The target is an archaeal transcription regulator PadR N-terminal domain-containing protein.

Target sequence: MATPLKNQHEPNMIENANQVQSQIIRGLRYFIVLNILKTQPIHGYGIITIIRKNFGIYLGPSSVYPLLNDLENWKYLDSTWETQSYHPKRIYKLTSQGQNLLSYLECSFGPMLMGTGTTGTTPPTVKE

Starting nanobody, numbered sequentially along the chain: EVQLVESGGGLVQAGGSLRLSCVASGITISNYYLAWYRQPPGNERDWVATILFGETVYADSVKGRFTVSRDNAKNTLYLQMNSLEPEDTATYYCWDEQYEIWGQGTLVTVSS

Computed backbone of the complex, before any changes:
Amino acid sequence: MATPLKNQHEPNMIENANQVQSQIIRGLRYFIVLNILKTQPIHGYGIITIIRKNFGIYLGPSSVYPLLNDLENWKYLDSTWETQSYHPKRIYKLTSQGQNLLSYLECSFGPMLMGTGTTGTTPPTVKE
Amino acid sequence: EVQLVESGGGLVQAGGSLRLSCVASGITISNYYLAWYRQPPGNERDWVATILFGETVYADSVKGRFTVSRDNAKNTLYLQMNSLEPEDTATYYCWDEQYEIWGQGTLVTVSS
Repeated sequence: MATPLKNQHEPNMIENANQVQSQIIRGLRYFIVLNILKTQPIHGYGIITIIRKNFGIYLGPSSVYPLLNDLENWKYLDSTWETQSYHPKRIYKLTSQGQNLLSYLECSFGPMLMGTGTTGTTPPTVKE
Repeated sequence: EVQLVESGGGLVQAGGSLRLSCVASGITISNYYLAWYRQPPGNERDWVATILFGETVYADSVKGRFTVSRDNAKNTLYLQMNSLEPEDTATYYCWDEQYEIWGQGTLVTVSS
């Protein structure tokens, strides 16, 4: 029996689009974190909150804290403890090297996001 | 069921040592924000120490005397307390930022 499909049968298309978006955001998590820290120094849970609010995905402490540790070990971030609040917080901020990395990545991703393939800029060279 | 359970409290003489434990159940302790707080009799709960991804920070009143650590294999947070003073008398609580939960507390009494 061939049952006609109603025009209200669309859940798979929306679910697939959300999955594609989620995978892209998870793949860009280092870039997203660098951009958040470009605008303000902030603690790890604040970063988690901003990501959920702005992108509608949850990257929990098990994803975000190791990423922050990597970036700090690579000298792209610094951090300090702020102990004046009731729950002390470790505040992360970009270093000069982190700002340079972010600028390089912005130049790299710009042509990719535009979809034009216009002449890309050469990656920023080491200052000399 | 998600719980944090503190233990290791008791009566100790001034200058002595104790090690407190906080065992998590129903959750996995890992590289998250974990902390110890204490509530002296008749007073508000005060922050004692925090560990986050291997970095530690202490309240000035306990710095150099207390050491926080964690053992992920045992799902346990520790507080090593040395050179105890009567002012350290309090109920000690552990706290987990990710789940925003407290333990039930363990009483430490330091006699002069």

All structures and binding effects described here are computed rather than measured.

## Design 1

L52Y and F53L edit CDR2 of the starting nanobody, the first template. L52 lies against target Y65, W81 and R90, and F53 against Y65, P66 and N69. In a word, the prediction is better, and this design becomes the template. Y52 keeps the leucine's partners and adds a hydrogen bond to target Y92, while L53 only grazes Y65 and Y92. Tyrosine plausibly suits this aromatic patch by offering both a ring and a hydroxyl, although neither edit is tested alone.

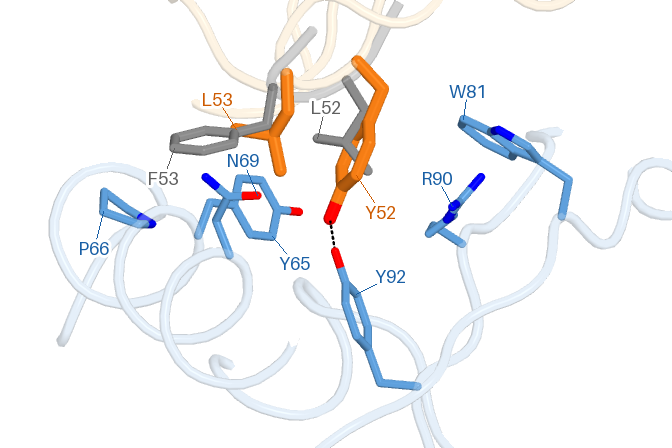
L52Y and F53L beside target Y65, W81, R90 and Y92, with old side chains gray, new ones orange and target residues blue. Dashes in these pictures mark polar contacts in a single prediction; the text follows the consensus of the predictions, so the two can differ.

## Design 2

T50S and Y52T shorten two CDR2 side chains. T50 brushes target W81, and Y52 touches Y65, W81, R90 and Y92. Predicted affinity is far lower than the template's, and no reliable binding mode emerges. Threonine probably cannot fill the tyrosine's space or reach Y92, though T50S may also contribute.

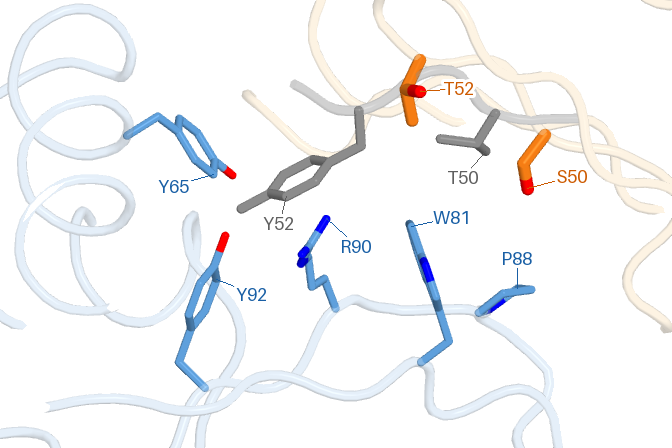
Y52T and T50S near target Y65, W81, R90 and Y92.

## Design 3

W95T and E97L alter CDR3, where W95 rests on target H87, and E97 contacts Y45 and hydrogen-bonds to Y65. The pair is predicted to hurt binding severely, leaving the nanobody's placement uncertain. Losing the broad indole surface, the hydrogen-bonding carboxylate or both could account for this.

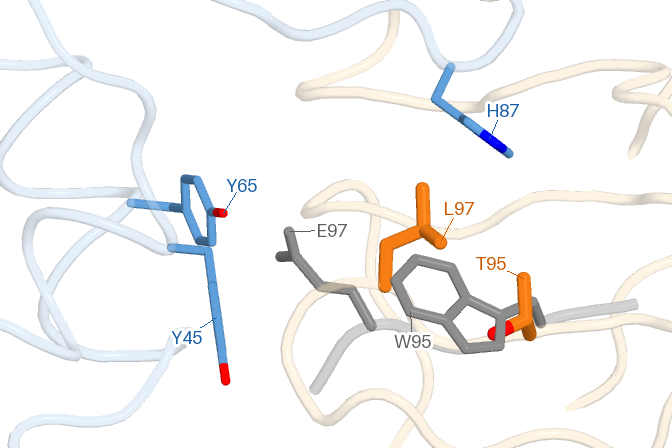
E97L and W95T with target Y45, Y65 and H87.

## Design 4

Y52Q and L53G replace the CDR2 tyrosine bonded to target Y92 and the leucine that skims Y65. The computed verdict is far worse, with no dependable model of the complex. Glutamine can hydrogen-bond but has no ring to lay against the target's aromatics, and glycine may loosen the loop.

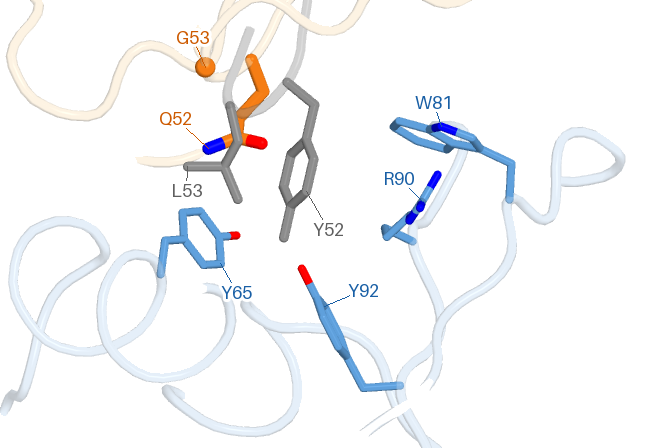
Y52Q and L53G, overlaid on the template's pose, with target Y65, W81, R90 and Y92.

## Design 5

E55W changes CDR2 and Q98L changes CDR3. In the template, E55 hydrogen-bonds to target W81 and forms a salt bridge with R90, while Q98 touches P61. Relative to the template, modelled affinity is lower. W55 lies against W81 and R90 without those polar bonds, and L98 touches Y45 and P61. Binder Y32 also loses target S62, Y65 and P66. The added hydrophobic surface apparently fails to repay these losses.

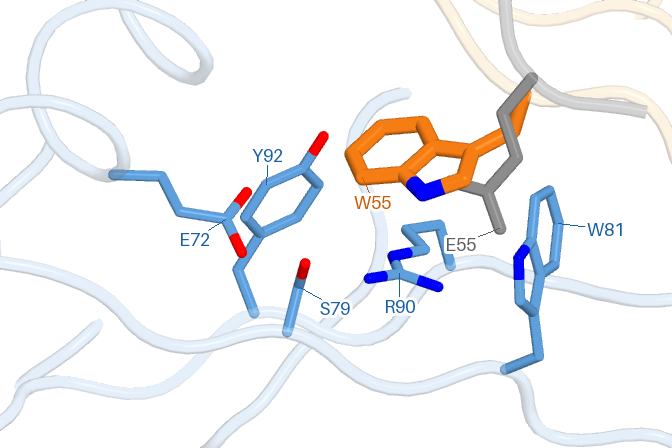
E55W among target E72, S79, W81, R90 and Y92.

## Design 6

Y32D replaces a CDR1 ring that covers target P61, S62, Y65 and P66, and E55K replaces the acid paired with R90. These edits are expected to weaken binding sharply, and the model cannot settle on a pose. Lysine likely repels R90, and aspartate is a poor match for the nonpolar proline rings.

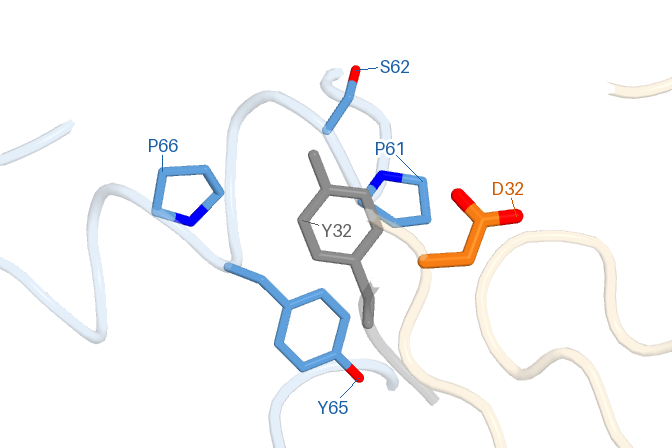
Y32D beside target P61, S62, Y65 and P66.

## Design 7

Y33H and L53I edit CDR1 and CDR2. Y33 sits against target W81 and P88 and hydrogen-bonds to the P88 backbone, whereas L53 makes only glancing contact. In short, the prediction is much worse, and the docking is unresolved. Histidine may be too short to keep the backbone bond, though the earlier branching of isoleucine could also strain CDR2.

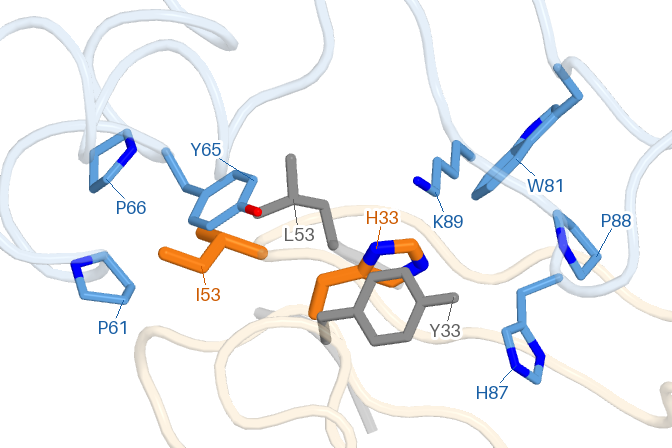
Y33H and L53I with target Y65, W81, H87 and P88.

## Design 8

N31Y replaces a CDR1 residue with no lasting target contact, and E55D shortens the acid bound to target W81 and R90. Computed affinity is higher than the template's, so both edits are carried forward. Y31 reaches target S62 and P66, and D55 keeps both the hydrogen bond and the salt bridge. Binder T50 and W102 also settle against W81 and Y86, respectively. The gain may come from the new ring on proline, from a less flexible acid, or from both.

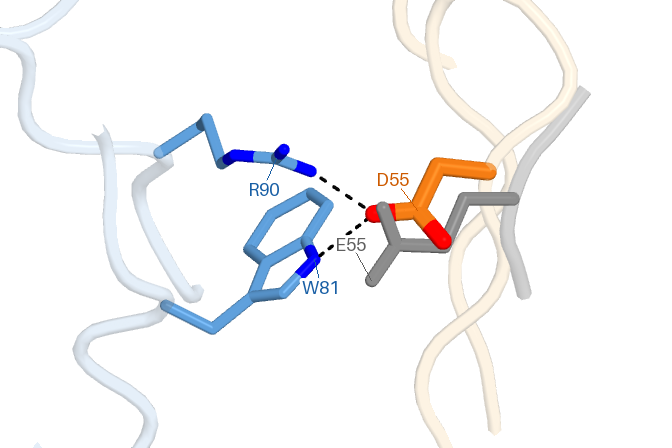
E55D with target W81 and R90.

## Design 9

Y33L and D55T replace the tyrosine bonded to the target's P88 backbone and the acid bound to W81 and R90. The predictions show a heavy loss of binding and give no trustworthy arrangement of the two proteins. Leucine cannot make the side-chain hydrogen bond and threonine has no charge, so two polar anchors are presumably lost at once.

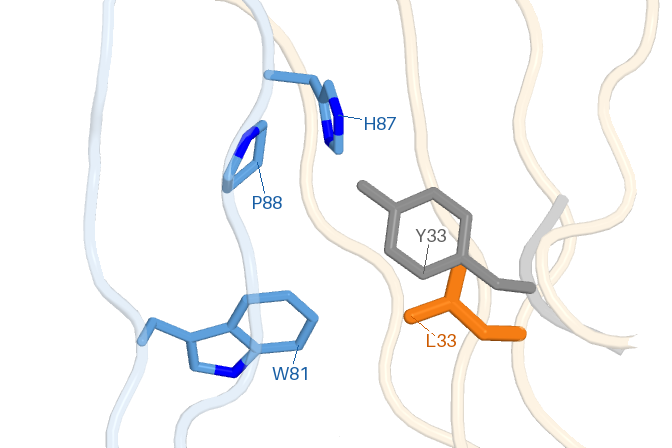
Y33L near target W81, H87 and P88.

## Design 10

Y31V shrinks the side chain on target S62 and P66, and D55N neutralizes the partner of R90. Put briefly, the modelled result is far worse, with no well-defined complex. Asparagine retains the shape of aspartate, which points to a role for charge, but the shorter reach of valine could matter as well.

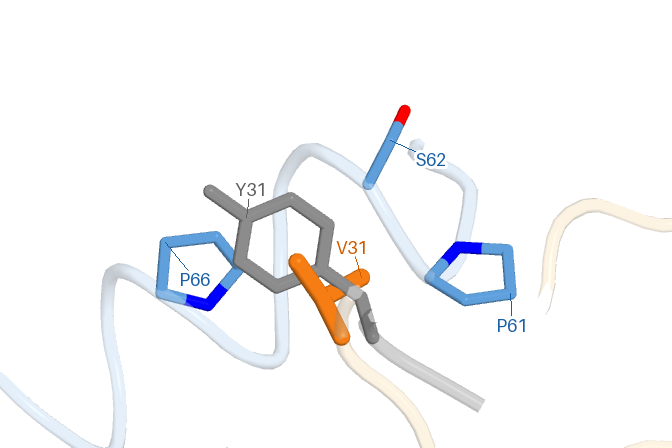
Y31V beside target P61, S62 and P66.

## Design 11

T50S trims a threonine resting on target W81, and L53F restores the original phenylalanine where leucine now contacts Y65. Against the template, predicted affinity is far lower. S50 still touches W81 and F53 adds N69, while binder E97 loses contact with target Y45, and W102 with Y86. These modest shifts do not readily explain so large a drop.

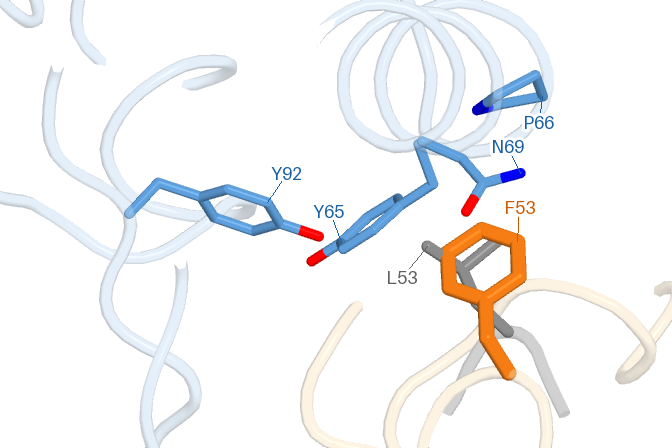
L53F with target Y65, P66, N69 and Y92.

## Design 12

Y31G removes the ring on target S62 and P66, and L53F again enlarges the residue on Y65. The combination is predicted to hurt binding. G31 makes no persistent contact, F53 touches Y65 and N69, and binder W102 loses target Y86 and H87. Uncovering P66 is a plausible cost. Both designs that restore F53 fare worse, which suggests, without isolating it, that leucine fits better.

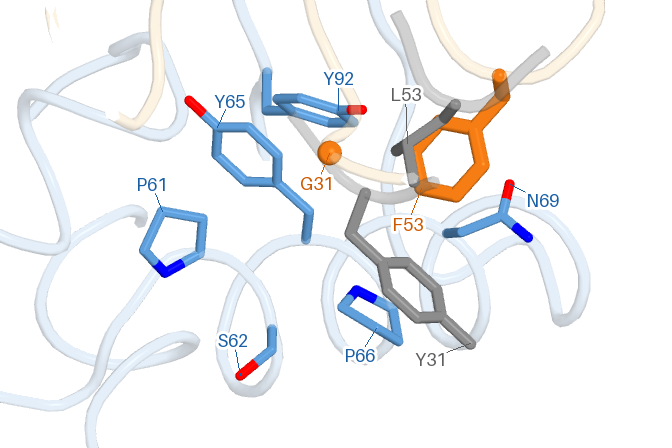
L53F and Y31G near target S62, Y65, P66 and N69.

## Design 13

L53D and V57N make two CDR2 side chains polar. L53 lies on target Y65, and V57 on W81. The prediction, in brief, is much worse, and the binding mode is uncertain. Polar groups pressed against these rings would probably give up water without gaining good partners.

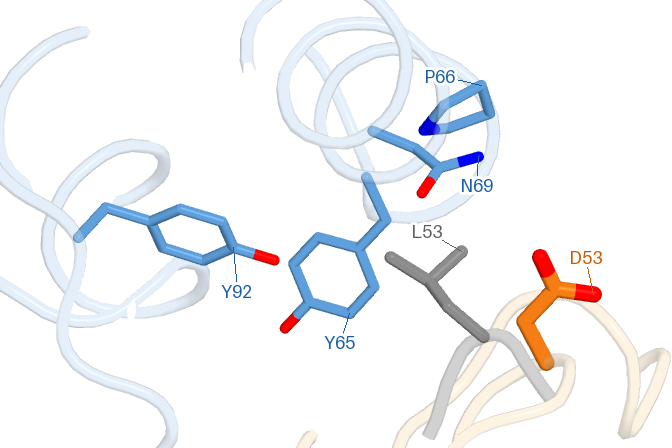
L53D, overlaid on the template's pose, with target Y65, P66, N69 and Y92.

## Design 14

Y52E and V57K introduce charges into CDR2, where Y52 contacts target Y65, W81, R90 and Y92, and V57 contacts W81. Expected affinity falls far below the template's, and no credible pose is found. Although glutamate could pair with R90, this patch seems to need the tyrosine ring, and lysine may be unwelcome on the same face as that arginine.

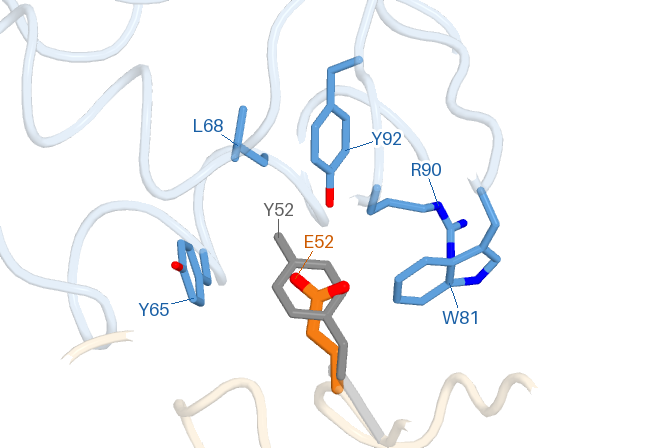
Y52E, overlaid on the template's pose, with target Y65, W81, R90 and Y92.

## Design 15

Y33F deletes the hydroxyl directed at the target's P88 backbone, and V57A trims a contact with W81. Together they are predicted to damage binding badly, and the nanobody has no clear placement. Since phenylalanine keeps the ring, the hydroxyl may be important, but reduced coverage of W81 is an alternative explanation.

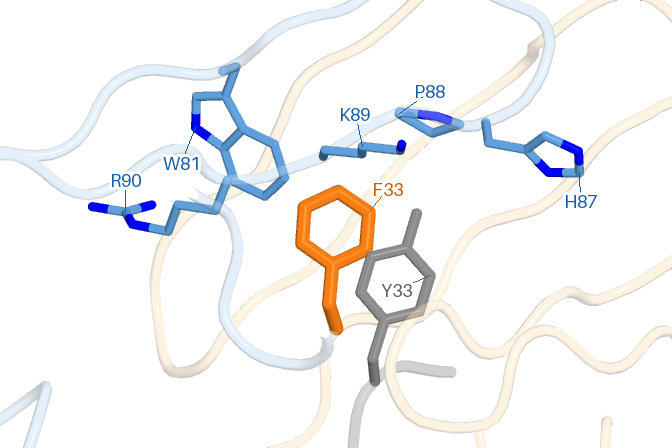
Y33F near target W81, H87 and P88.

## Design 16

Y31F and Y32M edit CDR1, where Y31 touches target S62 and P66, and Y32 now touches only P61. The computed verdict is better, and both edits are kept. F31 stays on P66, M32 spans P61 and S62, and binder L53 gains target N69, although W102 loses H87. Neither hydroxyl appears necessary, and flexible methionine may fit beside the phenyl ring more easily than tyrosine does.

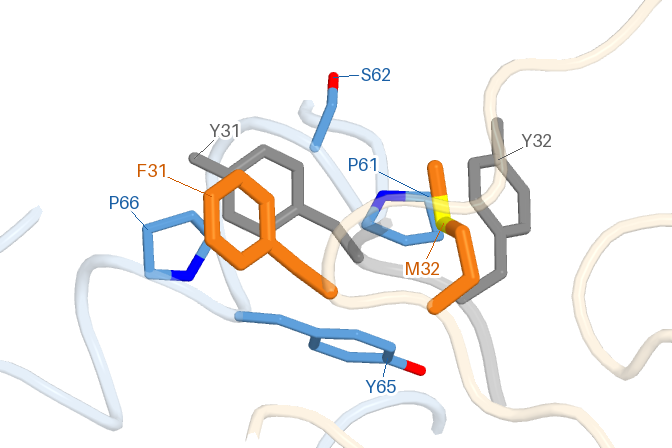
Y32M and Y31F with target P61, S62, Y65 and P66.

## What the predictions favor

Design 16 is the best overall and is predicted to bind far better than the start, with a confidently modelled interface. Its net edits are N31F, Y32M, L52Y, F53L and E55D.

Final sequence: EVQLVESGGGLVQAGGSLRLSCVASGITISFMYLAWYRQPPGNERDWVATIYLGDTVYADSVKGRFTVSRDNAKNTLYLQMNSLEPEDTATYYCWDEQYEIWGQGTLVTVSS

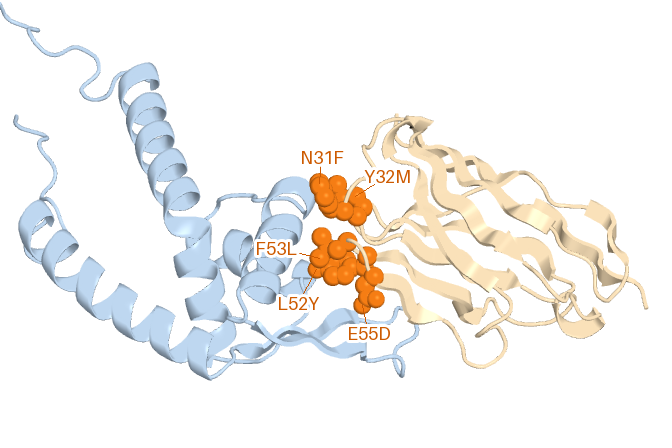
The final complex, with the target pale blue, the binder pale orange and side chains that differ from the start as orange spheres.

Because edits come in pairs, the preferences at single positions remain inferences. The predictions favor a ring at binder position 31 and a sizeable nonpolar side chain at 32, covering target P61, S62 and P66. Around target Y65, W81, R90 and Y92, they favor tyrosine at 52, leucine at 53 and an acid at 55, with T50 and V57 retained against W81.

The target's Y86–P88 loop is held by binder Y33 and W95 together with framework residues Y37, R45, W47 and W102. In CDR3, E97 and Q98 hydrogen-bond to target Y65 and Y58, respectively. The changes to avoid are shrinking Y52, losing the Y33 hydroxyl, replacing W95 and E97 together, neutralizing or reversing the charge that faces target R90, and putting small polar or charged side chains where nonpolar surface covers the target's aromatic and proline rings.